# Side-chain chemistry at an antibody interface with a reverse transcriptase domain-containing protein

A site that mixes hydrophobic side chains with arginines poses a chemical problem: a binder must bury nonpolar surface without leaving charges stripped of water and unpaired. Here an antibody Fv faces such a site on a reverse transcriptase domain-containing protein from Tetrapoda. All structures and binding effects come from computation, not experiment.

Target: MLHMPSLDITTSTESPNEAASTGRRKAREFNFEKWNARITDLRKQVEELFEIKYAQAIKAKGPVSVPYPLFQSHVEDLYVEGLPEGIPFRRPSTYGIPRLERILLAKERIRFVIKK

Starting Fv: VH: QVQLQESGPGLVKPSETLSLTCTVSGGSIDLISYSWGWIRQPPGKGLEWIGSIFFGGYTLYNPSLKSRVTISVDTSKNQFSLKMNSMTAADTAVYYCARSPNYDFNDGPDNEDEEQPYWGQGTLVTVSS VL: QSALTQPPSVSGAPGQRVAISCTGSSANIGPIYNVHWYQQLPRTAPKLLIYGSDLRASGVPDRFSGSQSGTSASLVITGLQPEDEADYFCQSDLNGGAEAVFGTGTKVTVL

A model of the two together, with the target as the first chain:
Amino acid sequence: MLHMPSLDITTSTESPNEAASTGRRKAREFNFEKWNARITDLRKQVEELFEIKYAQAIKAKGPVSVPYPLFQSHVEDLYVEGLPEGIPFRRPSTYGIPRLERILLAKERIRFVIKK
Amino acid sequence: QVQLQESGPGLVKPSETLSLTCTVSGGSIDLISYSWGWIRQPPGKGLEWIGSIFFGGYTLYNPSLKSRVTISVDTSKNQFSLKMNSMTAADTAVYYCARSPNYDFNDGPDNEDEEQPYWGQGTLVTVSS
Amino acid sequence: QSALTQPPSVSGAPGQRVAISCTGSSANIGPIYNVHWYQQLPRTAPKLLIYGSDLRASGVPDRFSGSQSGTSASLVITGLQPEDEADYFCQSDLNGGAEAVFGTGTKVTVL
Repeated sequence: MLHMPSLDITTSTESPNEAASTGRRKAREFNFEKWNARITDLRKQVEELFEIKYAQAIKAKGPVSVPYPLFQSHVEDLYVEGLPEGIPFRRPSTYGIPRLERILLAKERIRFVIKK
Repeated sequence: QVQLQESGPGLVKPSETLSLTCTVSGGSIDLISYSWGWIRQPPGKGLEWIGSIFFGGYTLYNPSLKSRVTISVDTSKNQFSLKMNSMTAADTAVYYCARSPNYDFNDGPDNEDEEQPYWGQGTLVTVSS
Repeated sequence: QSALTQPPSVSGAPGQRVAISCTGSSANIGPIYNVHWYQQLPRTAPKLLIYGSDLRASGVPDRFSGSQSGTSASLVITGLQPEDEADYFCQSDLNGGAEAVFGTGTKVTVL
């Protein structure tokens, strides 16, 4: 529902010891624009991968949108093989960066299975 | 099971500042796994997102409200808060606090409790001149 | 930030199917955006039905289903029951999930 926005770290006055001793202030300078661009790009790449693999499985001549609801409701007949361990098949917009990257690394193993 | 409860004044005079607090129980405020937000609904109308706080205390606000809204967190009290300046009659609404999963910083939730947003019961704020 | 467009009302007899559309643009509905659906009974907080465009929330009957195509999303209720009479809202995540935009709402009437 609600999701990650731009970073605004408005903490109380930071003590001199905390400022000197931690890298957390620098890590808190989160760059939303870079992060947003990265996750958006990865989600697009995985969506395209799934469309290509789905199109191959149905022997389509061109790109075809994946009917995700059917894969949620007909699991015995419609499923995906070759996803990295522990990654459920879902719309790429529901994956975070670690899952997106692992899927792309495994792209040659991914296969849509359509029975009957 | 996490629970959220709004508290604050039900009546605010025009031009004054609204202050609401959301108290979280059944879990702690985790700014990495979740975003923590405020939504409002004028009587008989639709829902409007106000803003959210997440990872490291980062905030994002609805552009139409940004100039007069501040969201903050107090982890020692397990609370997060909304402050909205310059209230008018158009700001009369039920105000909800909510927790939403942050899919982007983990591999996605592994159980149904972590996949669901949770909303407070809502608190009516009337702006009366 | 424009609201997502929903029909103001839909109706059906018990046992029938109703569908609620949620129309946006390429800036807020598409392959990289999530759409969520909420049921709101009178004077209560919204209850999540569908998240991630097509995943049912915990405890939601399978007669509720969601889908997304192009710049639109849809909530379908089959086997309509009297208790399904409520307001229904869609919501999209924007900017990599950093913002939320709600739909205009649809009243479902059970005849």

HC and LC mark antibody heavy- and light-chain residues, and unmarked residues are the target's. Numbering is sequential along each chain. Each mutant derives from the baseline, the best design so far.

## 1. LC I32G

Predicted affinity for the LC I32G mutant goes down. In the baseline, LC Ile32 of CDR-L1 rests against Thr40 and Lys44. Glycine probably forfeits that packing and loosens the loop, although the mutant cannot be placed reliably on the target.

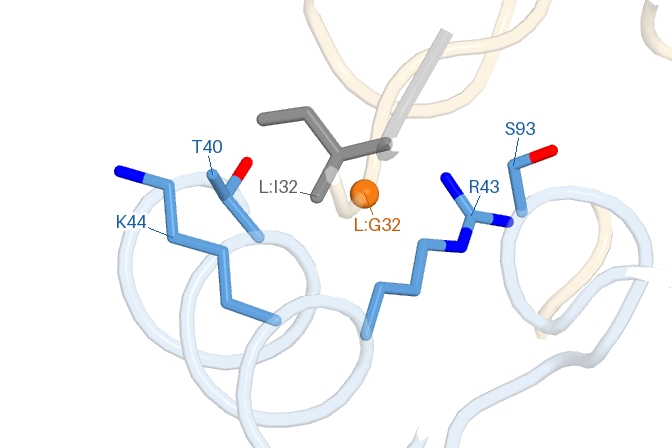
LC I32G near Thr40 and Lys44, with the old side chain gray, the new residue orange and target residues blue. Each close-up shows one of several predicted models, with close polar atoms joined by dashes; the discussion ignores those that don't recur across predictions.

## 2. HC S100G, P101F and F105N

Under HC S100G, P101F and F105N, modelled binding is essentially unaffected. In CDR-H3, HC positions 100 and 101 lack steady contacts before and after, while position 105 trades packing against Phe30 for a glancing contact with Ser6. The pose shifts and HC Asp104 loses Ile39 and Arg43, perhaps offset by HC Ile32 meeting Ile9.

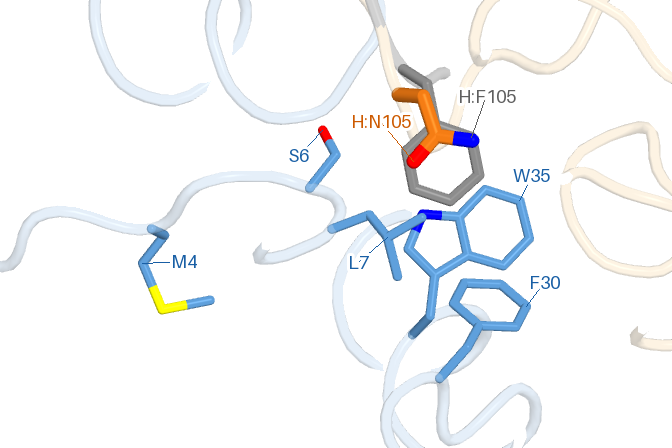
HC F105N with Ser6, Phe30 and Trp35.

## 3. LC Y33K

In predicted binding, the LC Y33K mutant is about unchanged. LC Tyr33 hydrogen-bonds to Arg91 through its backbone, whereas the lysine only grazes Ser93. The shifted complex also loses the bond from LC Gly30 to Arg91, but a new salt bridge between HC Glu115 and Arg99 may compensate.

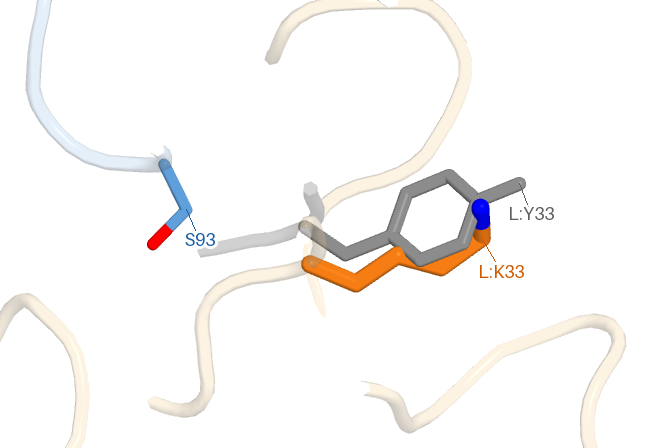
LC Y33K beside Ser93.

## 4. LC Y33N, N34D and S53G

With LC Y33N, N34D and S53G, the complex is expected to be less stable. Originally, LC Asn34 hydrogen-bonds to Ser93, while LC Tyr33 and LC Ser53 engage Arg91. Disruption of this polar patch is plausible, but the mutant's placement is uncertain and no substitution is isolated.

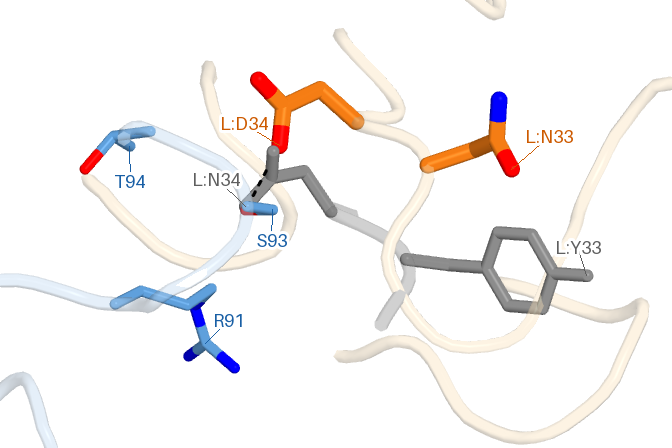
LC N34D and Y33N with Arg91, Ser93 and Thr94.

## 5. LC G52H

Computed affinity falls for LC G52H. This CDR-L2 glycine lightly contacts Arg91 and Thr94, so an imidazole ring may not fit. No dependable bound geometry emerges to confirm this.

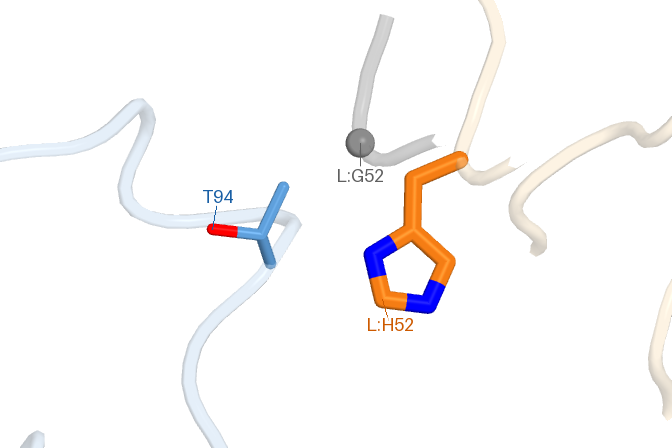
LC G52H beside Thr94.

## 6. LC G30P

Under LC G30P, predicted binding is worse. The glycine backbone hydrogen-bonds to Arg91, and the mutant has no well-defined binding mode. Because mutant 3 loses that bond without net cost, proline's restriction of CDR-L1 may matter more. The starting Fv remains the baseline.

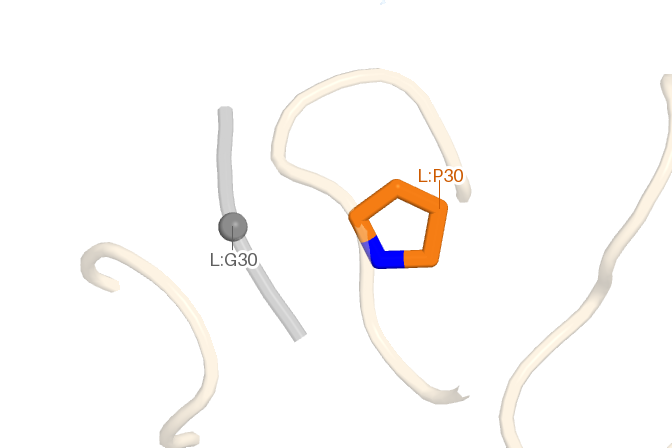
LC G30P laid onto the baseline pose, with no target residue close enough to draw.

## 7. HC D104F

In modelled binding, the HC D104F mutant is greatly improved. The CDR-H3 aspartate lies against Trp35 and Ile39 and forms a salt bridge with Arg43. Phenylalanine gives up that bridge and nestles among Phe30, Phe32, Trp35, Asn36 and Ile39, a largely hydrophobic pocket that probably suits a ring better than a carboxylate.

As the pose shifts, HC Phe54 gains Phe30, HC Tyr58 gains Ile9 and HC Tyr103 gains Gly96, while LC Gly30 and LC Tyr33 release Arg91. This mutant becomes the baseline.

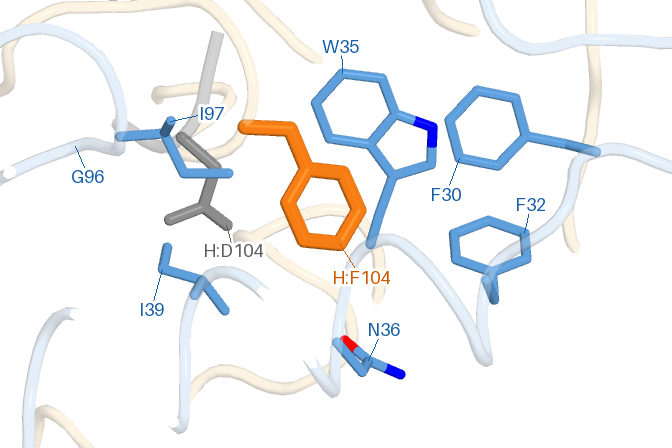
HC D104F among Phe30, Phe32, Trp35, Asn36 and Ile39.

## 8. HC I32R, F55H and N106L

If the binder acquires HC I32R, F55H and N106L, the complex is predicted to be more stable. HC position 32 in CDR-H1 has no persistent contact either way, position 55 in CDR-H2 loses Leu7, and position 106 in CDR-H3 still skims Gly96 and Pro98. Other contacts disappear, including the salt bridge from HC Asp110 to Arg99, so the contacts do not explain the gain. All three substitutions enter the baseline.

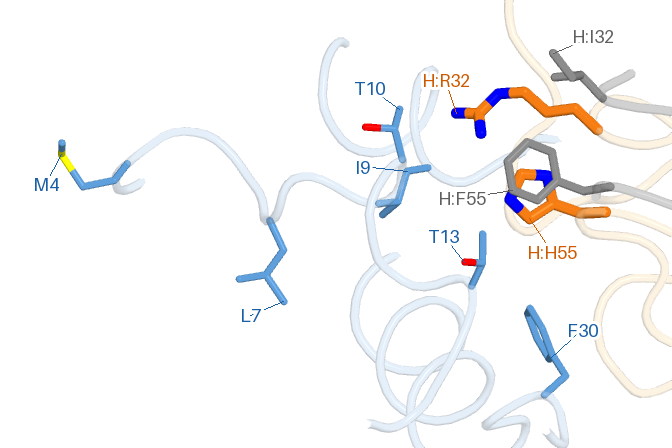
HC F55H and I32R with Leu7, Ile9 and Phe30.

## 9. HC Y58W and F104L, LC L55I

Predicted affinity drops sharply for HC Y58W and F104L with LC L55I. HC Leu104 keeps Trp35 and Ile39 but loses Phe30, Phe32 and Asn36. In the shifted pose, HC Trp58 of CDR-H2 exchanges Arg28 for Ile9 and Ser12, LC Ile55 loses Gln72, and light-chain packing against Ser93, Arg91 and Pro69 lapses. An underfilled pocket is a likely contributor, though the effects cannot be separated.

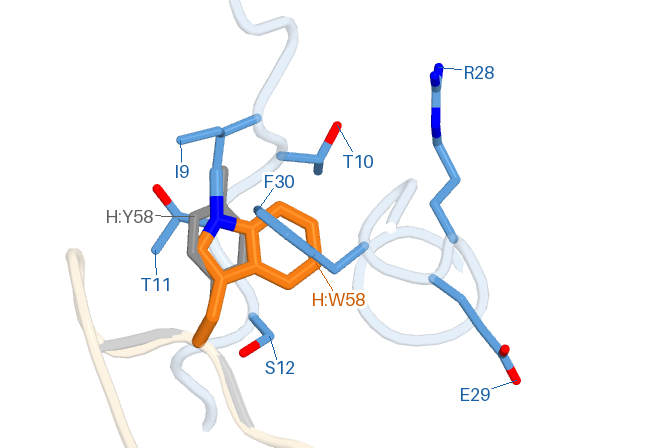
HC Y58W near Ile9, Ser12, Glu29 and Phe30, with the old binder laid onto the new pose.

## 10. LC G96A

Under LC G96A, computed binding is practically unaffected. The CDR-L3 glycine brushes Asn36, whereas alanine's methyl group reaches Ile39. Gains and losses elsewhere may cancel: HC His55 finds Phe30, for example, while HC Tyr58 leaves Arg28 and Glu29. The substitution is not retained.

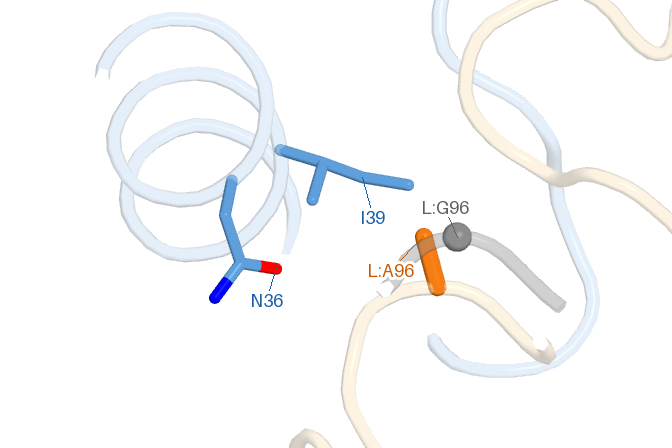
LC G96A with Asn36 and Ile39.

## 11. HC G108S

In predicted binding, the HC G108S mutant is about level with the baseline, which stands. Although the pose moves, both residues at this CDR-H3 position hydrogen-bond to Arg99 through the backbone, which may explain why a small side chain is tolerated.

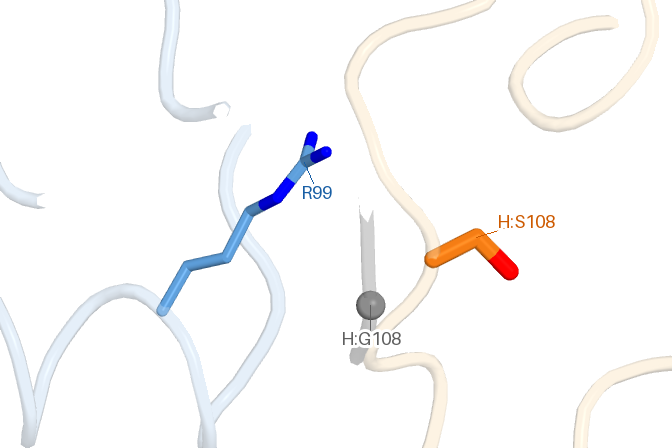
HC G108S beside Arg99.

## 12. HC F105W, LC P31R and N34S

With HC F105W plus LC P31R and N34S, the complex is expected to be about as stable as before. HC Trp105 retains Phe30 and Trp35 but loses Ile9. LC Arg31 replaces proline's faint contact with Ser93 by a salt bridge to Glu47, and LC Ser34 preserves the hydrogen bonds to Ser93 without the packing. These exchanges appear to balance, and none is kept.

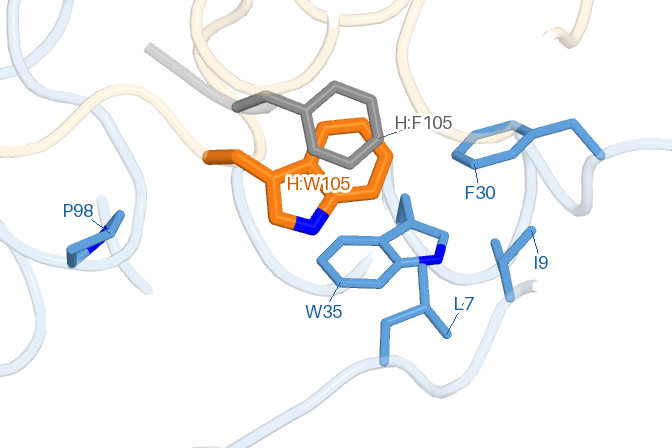
HC F105W with Ile9, Phe30 and Trp35.

## 13. HC F104Y and D110S, LC N34T

Modelled affinity decreases for HC F104Y and D110S with LC N34T. In a shifted pose, HC Tyr104 keeps its aromatic neighbours, hydrogen-bonds to Asn36 and exchanges Ile39 for Ile97. HC position 110, previously marginal, gains a backbone bond with Gly86 and packing against Pro88, but LC Thr34 loses the hydrogen bonds to Ser93. That loss, or the cost of burying the tyrosine hydroxyl, may outweigh the gains.

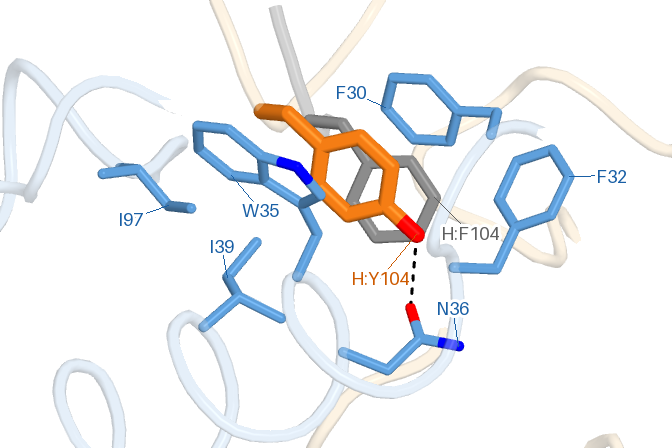
HC F104Y with Phe30, Phe32, Trp35, Asn36 and Ile97.

## 14. HC D107Y, LC N34S and S53K

Under HC D107Y plus LC N34S and S53K, predicted binding is far worse. HC Tyr107 forfeits the aspartate's salt bridge with Arg102 and most of its contact with Pro98. LC Lys53, like the serine, lies against Arg91 but now brings a like charge. The pose shifts, and LC Ser34 retains only part of the hydrogen bonding to Ser93. Since mutant 12 tolerates LC N34S, the charge changes are the likelier causes.

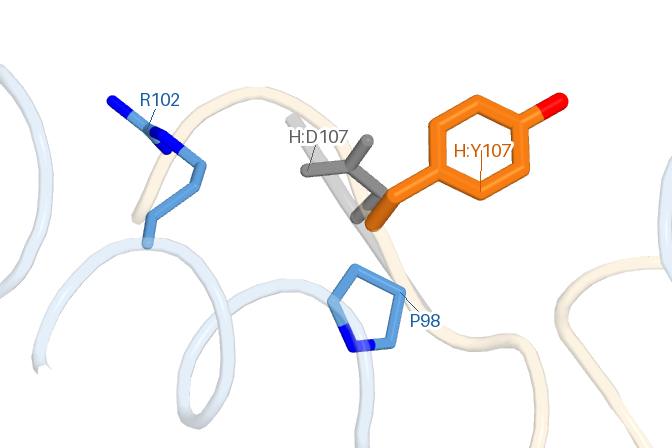
HC D107Y with Pro98 and Arg102.

## What the target asks of a binder

Mutant 8 is the best design, carrying HC I32R, F55H, D104F and N106L. It is predicted to bind far better than the starting Fv, with a confidently modelled interface.

Final Fv: VH: QVQLQESGPGLVKPSETLSLTCTVSGGSIDLRSYSWGWIRQPPGKGLEWIGSIFHGGYTLYNPSLKSRVTISVDTSKNQFSLKMNSMTAADTAVYYCARSPNYFFLDGPDNEDEEQPYWGQGTLVTVSS VL: QSALTQPPSVSGAPGQRVAISCTGSSANIGPIYNVHWYQQLPRTAPKLLIYGSDLRASGVPDRFSGSQSGTSASLVITGLQPEDEADYFCQSDLNGGAEAVFGTGTKVTVL

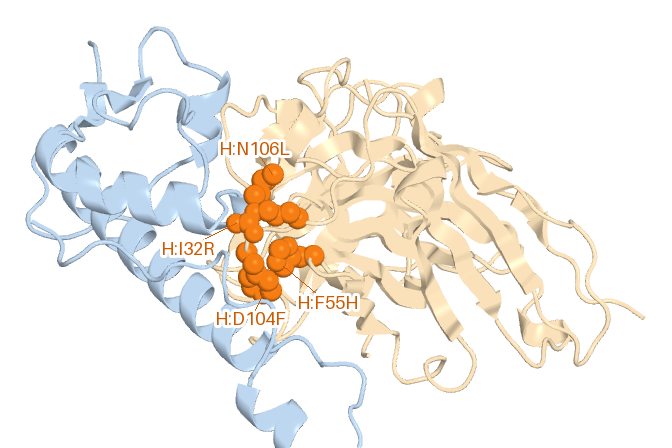
The final complex, with the target pale blue, the binder pale orange and the substituted side chains as orange spheres.

Above all, the predictions favor phenylalanine at HC position 104, within the pocket lined by Phe30, Phe32, Trp35 and Ile39. Aromatic residues at HC positions 54, 58 and 105 extend this packing. Around it, they favor carboxylates facing arginines: HC Asp107 with Arg102, HC Glu115 with Arg90 and Arg99, and LC Asp54 with Arg91. The preferred light chain also keeps LC Ile32 against Thr40 and a hydrogen-bonding partner for Ser93, asparagine or serine, at LC position 34.

The predictions disfavor LC I32G, G30P and G52H individually. Less directly, the combined mutants argue against leucine or tyrosine at HC position 104, removing the charge of HC Asp107, and placing a positive charge beside Arg91.